Side-chain replacements in a minibinder against the putative nuclease HARBI1

Target, putative nuclease HARBI1: MDDCFDFFLLEDLETLESIERRSVFIPEHRNNDLDELDEDDFRRRYRFYKGTIETLVELLRTKLDSATGRNHALTAAEKVLAAVRFFAFGNRQINVGDLHSISQPSTSRAITDVARALAELRPQYIDLPQTEDQRMQISQKFYREFGFPGVYGALDCSLIKILNPGGSLAETFRCRKGFFALNVQTVSDPDLSIRNIVVRWPGSTHDSTVFDHSYLRAHVETEVPSSYHLLGDSGYPLRSYLMTPFLNPVGAGQVRYNAAHARARNVIERQYGVWKKRFSCIDTPFRCSLETAQTVIVATAVLHNLALSLGDYEDEYSLPLQQDETMVNHSQEHGGIAKRNAIVANFFN

Starting minibinder: SVEIEEYELEYDIVNQDGEPGTAIVNVKITRQGEDVAVVVIVEYNVDNVSYSVLFALAEEALREIGFDPEELGDRLHIFFIFRPDQ

In silico complex, binder last:
Amino acid sequence: MDDCFDFFLLEDLETLESIERRSVFIPEHRNNDLDELDEDDFRRRYRFYKGTIETLVELLRTKLDSATGRNHALTAAEKVLAAVRFFAFGNRQINVGDLHSISQPSTSRAITDVARALAELRPQYIDLPQTEDQRMQISQKFYREFGFPGVYGALDCSLIKILNPGGSLAETFRCRKGFFALNVQTVSDPDLSIRNIVVRWPGSTHDSTVFDHSYLRAHVETEVPSSYHLLGDSGYPLRSYLMTPFLNPVGAGQVRYNAAHARARNVIERQYGVWKKRFSCIDTPFRCSLETAQTVIVATAVLHNLALSLGDYEDEYSLPLQQDETMVNHSQEHGGIAKRNAIVANFFN
Amino acid sequence: SVEIEEYELEYDIVNQDGEPGTAIVNVKITRQGEDVAVVVIVEYNVDNVSYSVLFALAEEALREIGFDPEELGDRLHIFFIFRPDQ
Repeated sequence: MDDCFDFFLLEDLETLESIERRSVFIPEHRNNDLDELDEDDFRRRYRFYKGTIETLVELLRTKLDSATGRNHALTAAEKVLAAVRFFAFGNRQINVGDLHSISQPSTSRAITDVARALAELRPQYIDLPQTEDQRMQISQKFYREFGFPGVYGALDCSLIKILNPGGSLAETFRCRKGFFALNVQTVSDPDLSIRNIVVRWPGSTHDSTVFDHSYLRAHVETEVPSSYHLLGDSGYPLRSYLMTPFLNPVGAGQVRYNAAHARARNVIERQYGVWKKRFSCIDTPFRCSLETAQTVIVATAVLHNLALSLGDYEDEYSLPLQQDETMVNHSQEHGGIAKRNAIVANFFN
Repeated sequence: SVEIEEYELEYDIVNQDGEPGTAIVNVKITRQGEDVAVVVIVEYNVDNVSYSVLFALAEEALREIGFDPEELGDRLHIFFIFRPDQ
């Protein structure tokens, strides 16, 4: 494990305005928003339907229930509600008023415990298609919706902001835009489900490097039939398993290829939009340790997929069609060139 | 120079509800140099057909025309399209 970050600070939770206790904090009655808010108010506060959160509580109950049995211990539901509110609005959105009856150390622990429990569910909620039938369902849906054959998923990276992590490797986290970040890779299917996630790379790492060193690359190259490919922007190398646009299209066929490629690949931009809209904590700088940030990123991706599986949809965040492609001078493999040309000849001429 | 071969095969199918129908499998093989592109289109006239059945038909069609994908290795580019008749 490449762990170059030894400092774990939960500063987003620890910088909540200190509530100086003038007396013992004794909650006589702790509100349960699942029971007390109507659906509209609940969804406004938590960004989910009640049924989604109730399902989440049951999924995590055995990992979250207190072993002590103390009267003041948080229930699984209380822990989940505290964490989901943090995920939705970030540290600066957690005001004293909503959590007045719960101590700040208990809130911080609840959030980290829930994030860790969710991240442990990653293999069950974030996976690549495992059967030929699943791969065909994805590729046929991409074709029916966008006219692009053989698509296994849309690939990109997103920079997720962090504070300066410090130490001798801090500058590796500074991205080309000048802020500190993690460079996070995802793959989206046409339903905006996250099929793959990589969170270990500093913000200075090129998207193509993240992909080249990923399990995803090894998997699509060696274990996925050659009838399938990912879609990537022009920052990625053209490969038989990764179709990219023509930089200077020649003729109507290559223009139509580029147009269909852009429409189909846009699902990844839509996935980022929905994900970041529901979880403002990943759209503002993390103030915690790198390990905690990575854990929360994965936790929100699991929640994203859980919500989709339950029909709990977020309004789509409109992003401009991504046309700002950083040209990277990659050598193109003959197999990738031949496949792209075959796609043009058979589907876009 | 480009060489093109086209085949059309017809099959009886059954959907997941047990309803009978037909599928037409069109295979287009395009050879350019050592590269081979194959487009297999399965058109079918009943709803709710599993993709595993449609894929099995595509593979049977390739077998019936004598196409052996293993001989081509990484020079083969094959595409499967499954669509309702319409």

All structures, and all judgments of whether binding rose, fell or held, were computed rather than measured.

The first variant combined K28->E in binder strand 2 with S52->Q in helix 1, and predicted binding was far worse than for the starting design. K28 had only grazed target N346, and S52 target D133. The variant could not be placed reliably on the target, and neither replacement could be blamed alone.

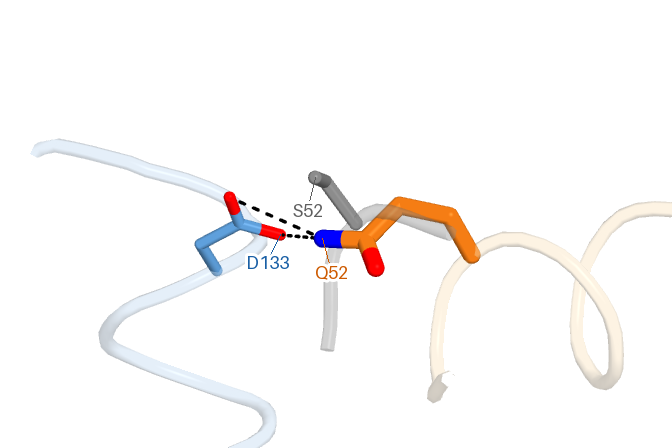
S52->Q beside target D133, with the old side chain in gray, the new one in orange and the target in blue. The close-ups each come from a single predicted structure, whose polar contacts are dashed; the description keeps to bonds found in a majority of the models.

Modeling suggested that, upon E6->L in strand 1, the binder gained affinity. Neither residue made a lasting contact with the target, so the contacts did not explain the gain. L6 was carried forward.

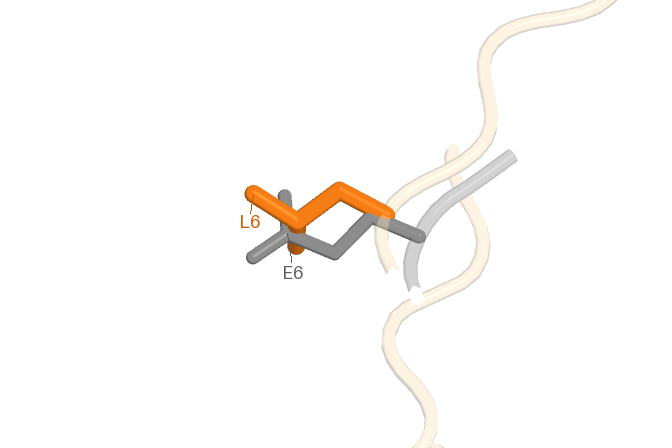
E6->L, with no target residue close enough to draw.

Introducing A37->Q in strand 3 brought a steep decline in predicted binding relative to the best design so far. Alanine had sat lightly against target A342 and N346, whereas glutamine packed against A342 and hydrogen-bonded to N346. However, binder R75 lost its hydrogen bond to target H334, and binder F80 left target S227, suggesting that the longer side chain was accommodated at a cost elsewhere.

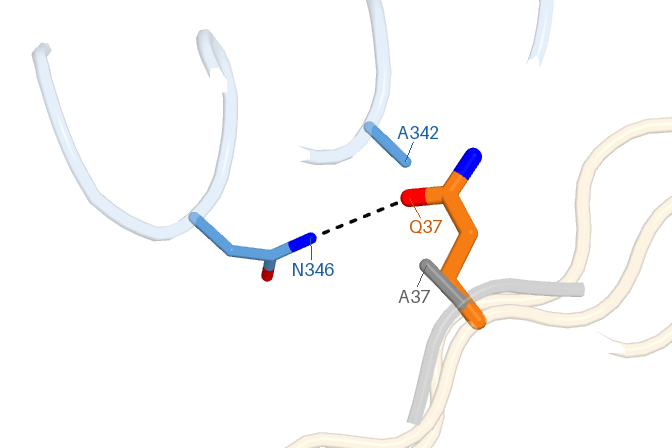
A37->Q with target A342 and N346.

The predicted effect of F55->P in helix 1 was detrimental. Phenylalanine had rested on target E132 and M136, while proline reached only M136. Binder Y51 also lost its packing against target M136 and Q140 and its hydrogen bond to R144. Proline lacks a backbone amide hydrogen and may have distorted the helix carrying both binder residues.

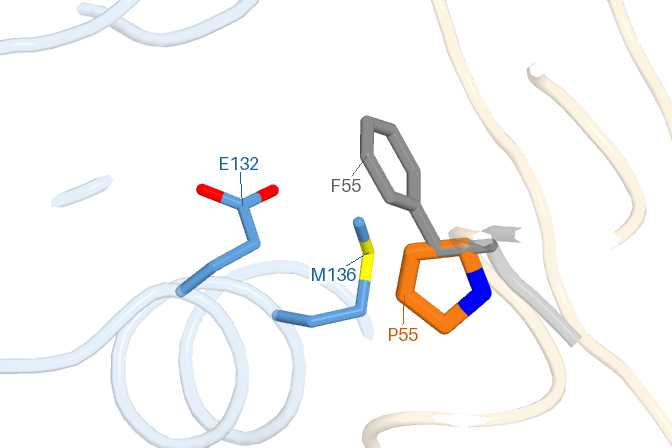
F55->P with target E132 and M136.

Pairing S52->N with F79->I in strand 4 was computed to be strongly unfavorable. S52 had shared a backbone hydrogen bond with target D133, and F79 had filled a largely nonpolar patch of target P149, K339, I343 and F347. Removing the ring may have left this patch underfilled, but no dependable complex emerged and the two replacements could not be separated.

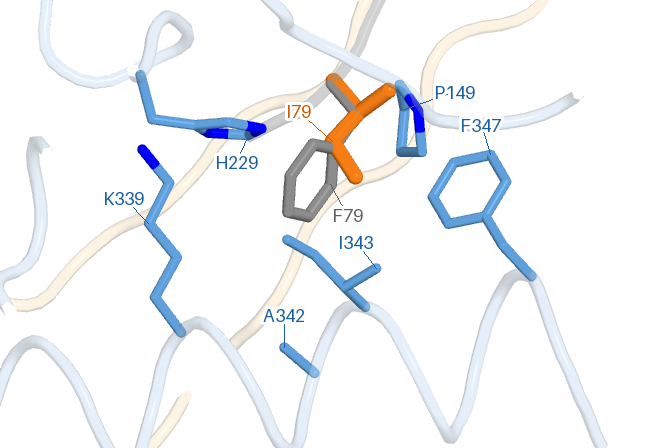
F79->I laid onto the earlier design's pose, with target P149, H229, K339, A342, I343 and F347.

With S52->T alone, predicted binding went down against the best design so far. The backbone hydrogen bond with target D133 survived, leaving no explanation in the contacts. Threonine's branched side chain may have fitted the helix less well.

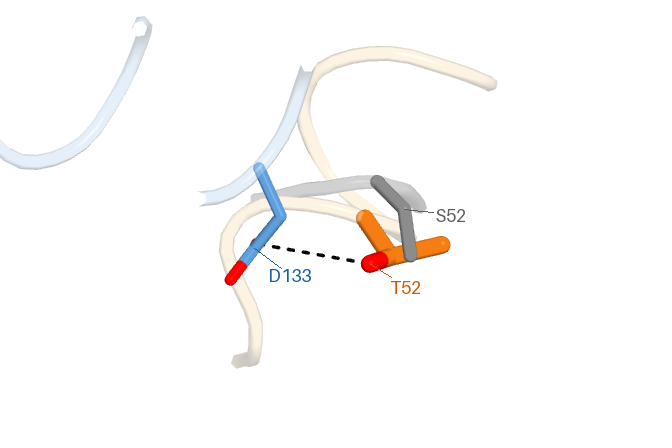
S52->T with target D133.

Predicted binding held steady with I78->T in strand 4. Isoleucine had leaned on target S227, which the smaller, polar threonine only brushed, so this packing appeared to contribute little. The design kept I78.

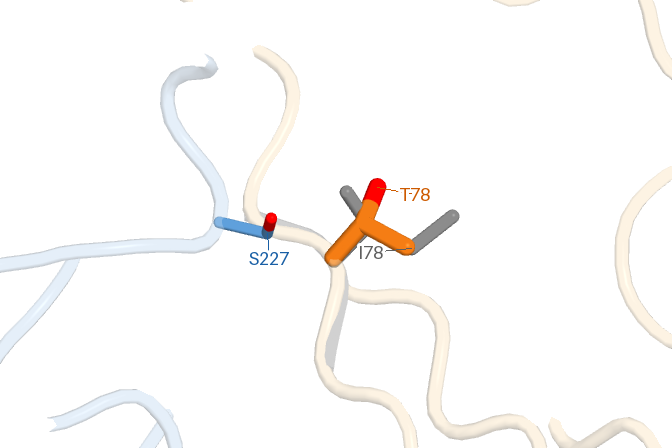
I78->T with target S227.

Modeling indicated a large gain in affinity upon F82->H in strand 4. Phenylalanine had packed against target M136 and Q140, with a backbone hydrogen bond to Q140; histidine kept only the Q140 packing, and the binder shifted on the target. Binder Q16 and Y44 formed hydrogen bonds to target D133 and Q140, respectively, and binder I41 took over from V39 against target F347. Binder Y51 moved off target Q137 and Q140. The smaller, polar ring may have suited the surroundings of Q140 and permitted a better overall fit. H82 was carried forward.

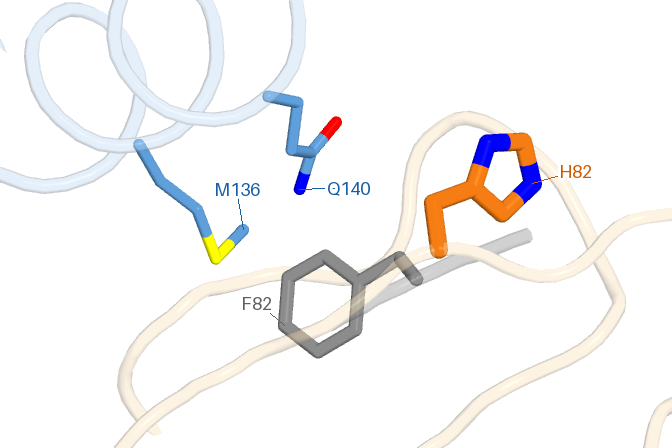
F82->H with target M136 and Q140.

Introducing A37->Q into this new design produced no real shift in predicted binding, and it was not kept. Alanine now had no stable target contact, and glutamine merely skimmed target A338. Target Q140 exchanged its hydrogen bond with binder Y44 for backbone bonds with binder F80 and H82. The shifted pose had probably left more room at position 37.

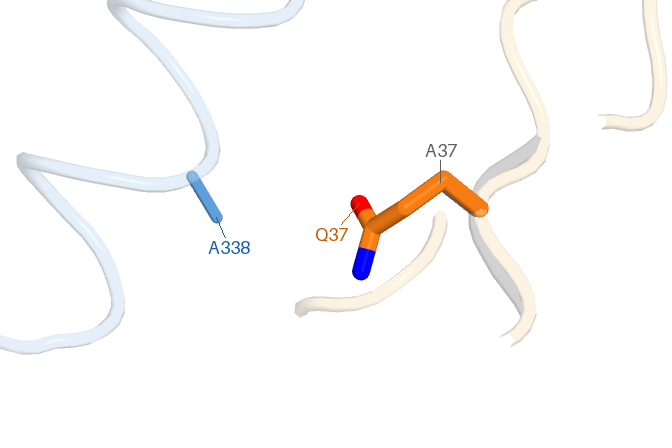
A37->Q with target A338.

The effect of H82->Y on modeled binding was detrimental. Packing against target Q140 gave way to a backbone hydrogen bond, and binder F80 gained one to the same residue. Binder Y51 met target D133, but binder Q16 lost its bond to D133 and binder H77 left target A342. Like phenylalanine, tyrosine may have been too bulky for the fit that histidine allowed.

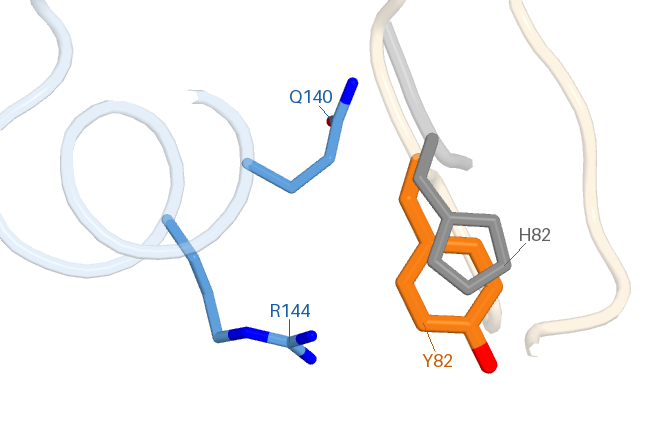
H82->Y with target Q140 and R144.

Together, S50->Y in a loop and I81->M in strand 4 were predicted to be highly unfavorable. Serine had lightly touched target D133 and M136, and tyrosine grazed only D133, while methionine kept isoleucine's contacts with target Y143 and F347. Binder Y51 gained packing against target D133, but the hydrogen bonds from binder Q16 to D133 and binder R83 to Y143 disappeared, as did the contact of binder H77 with target A342. Either the bulky tyrosine or the flexible methionine could have unsettled the interface.

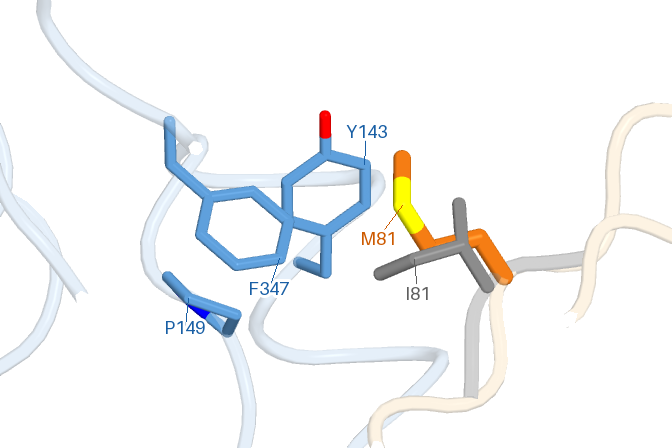
I81->M with target Y143, P149 and F347.

With Y44->N in strand 3 and H77->L in strand 4, predicted binding rose above that of the best design so far. Asparagine preserved the hydrogen bond to target Q140 with less bulk. Histidine had lain against target A338, K339 and A342 in a helix, whereas leucine met target S226 in a loop. Binder F79 gained target G150 and S227 and lost I343, binder Y51 traded target Y228 for D133, and binder Q16 lost its bond to D133. Strand 4 appeared to settle closer to the target's loops. Both replacements were carried forward.

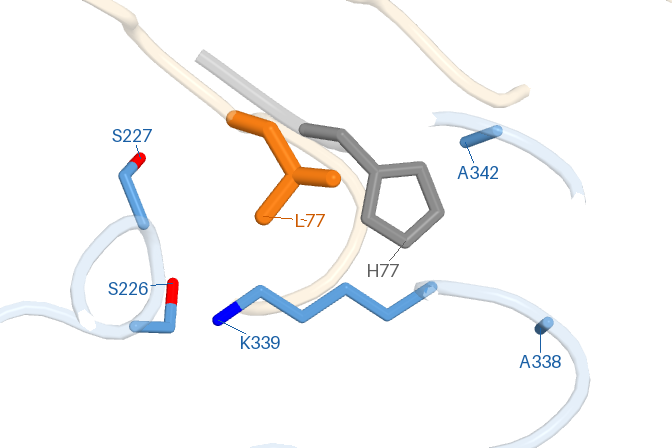
H77->L with target S226, S227, A338, K339 and A342.

Predicted binding worsened with N26->F in strand 2 plus the reversion N44->Y. Position 26 had no lasting target contact in either form. Y44 lost asparagine's hydrogen bond to target Q140 and only brushed M136 and Q140. Binder H82 lost its packing against Q140 and its hydrogen bond to target R144, although it and F80 gained backbone bonds with Q140. This was consistent with a preference for N44, but an effect of F26 could not be excluded.

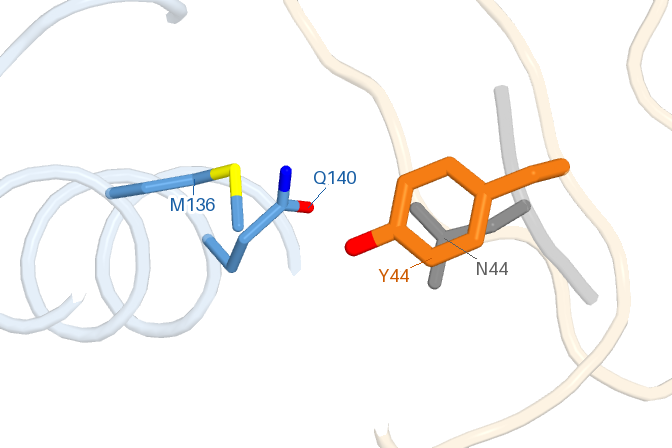
N44->Y with target M136 and Q140.

Modeling suggested that, upon I78->L and H82->I, the binder lost much of its affinity. I78 had made a backbone hydrogen bond with target S227, while H82 had rested on target Q140 and bonded to R144. An isoleucine side chain cannot form that bond, but with two replacements and no trustworthy pose, the cause remained uncertain.

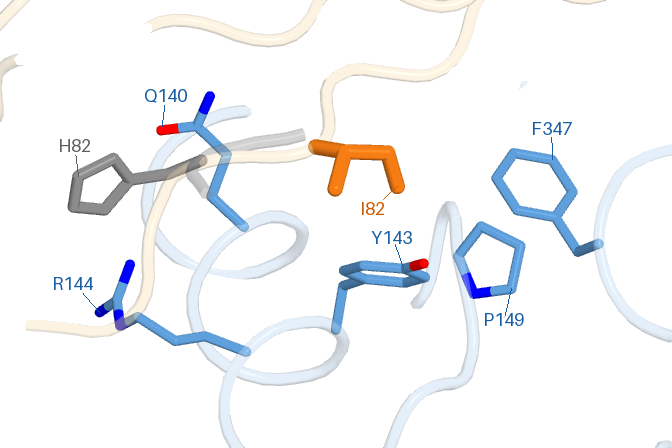
H82->I laid onto the earlier design's pose, with target Q140, Y143, R144, P149 and F347.

Introducing the single reversion L77->H gave a decline in predicted binding. The side chain moved from target S226 back to K339, and binder F79 lost contact with target S227. This isolated a benefit of leucine, which possibly helped hold strand 4 against that loop.

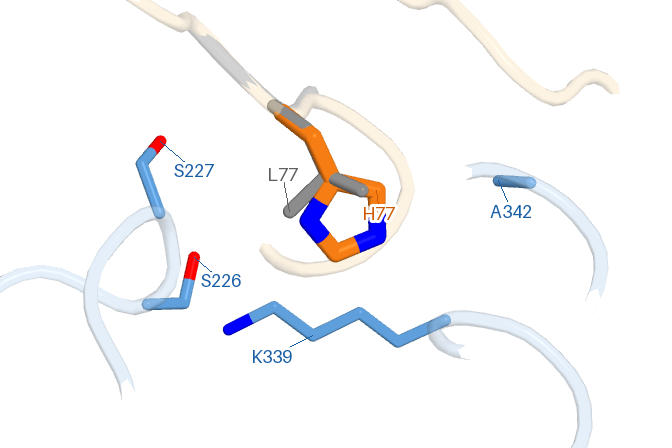
L77->H with target S226, S227, K339 and A342.

The computed effect of L76->K in strand 4 was severely detrimental. Leucine had scarcely reached target S226, and the lysine variant found no reliable placement. With so little direct contact at stake, the added charge may instead have disturbed the binder's own packing.

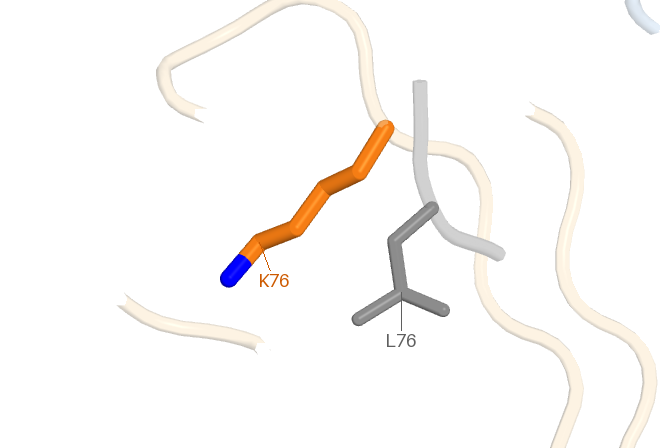
L76->K, with no target residue close enough to draw.

F79->Y was predicted to be unfavorable. Both rings lay against target P149, G150, S227 and F347. Binder L77 gained contact with S227, but binder N44 lost its hydrogen bond to target Q140. The added hydroxyl may have been costly to bury in this mostly nonpolar patch.

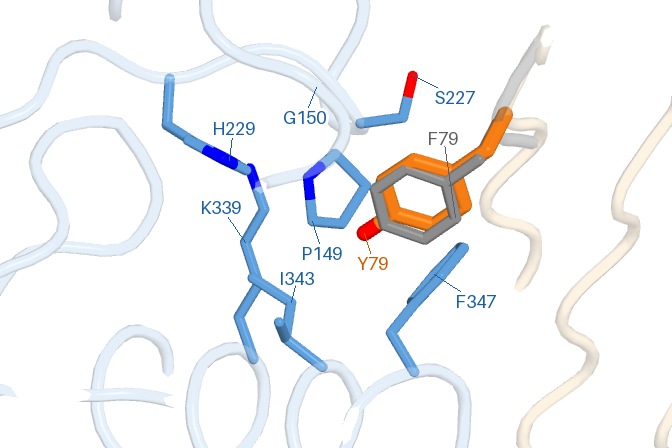
F79->Y with target P149, G150, S227, H229, K339, I343 and F347.

The best design overall carried E6->L, Y44->N, H77->L and F82->H. It was predicted to bind far better than the start, with a confidently modeled interface.

Final minibinder: SVEIELYELEYDIVNQDGEPGTAIVNVKITRQGEDVAVVVIVENNVDNVSYSVLFALAEEALREIGFDPEELGDRLLIFFIHRPDQ

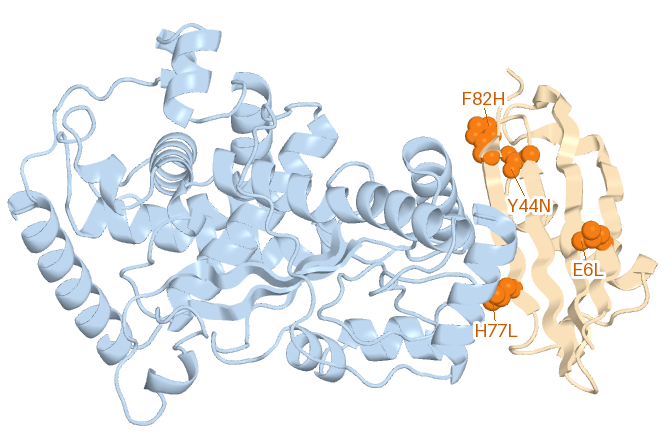
The final complex, with the target in pale blue, the binder in pale orange and side chains that differ from the start as orange spheres.

The predictions favored an interface carried by binder strand 4: leucine at 77 against target S226, a backbone hydrogen bond from I78 to target S227, phenylalanine at 79 among target P149, G150, S227 and F347, and I81 against target Y143 and F347. Along the target helix they favored polar partners, chiefly binder H82 at target Q140 and R144, accompanied by binder N44 at Q140 and R83 at Y143. Binder Y51, L54 and F80 covered target M136, and binder V39 and I41 met target N346 and F347, respectively. With little or no direct contact, leucine was also preferred at binder positions 6 and 76. The predictions argued against larger rings at 82, a hydroxyl on the ring at 79, proline at 55, threonine at 52 and lysine at 76, while glutamine at 37 was harmful or neutral depending on the design that received it.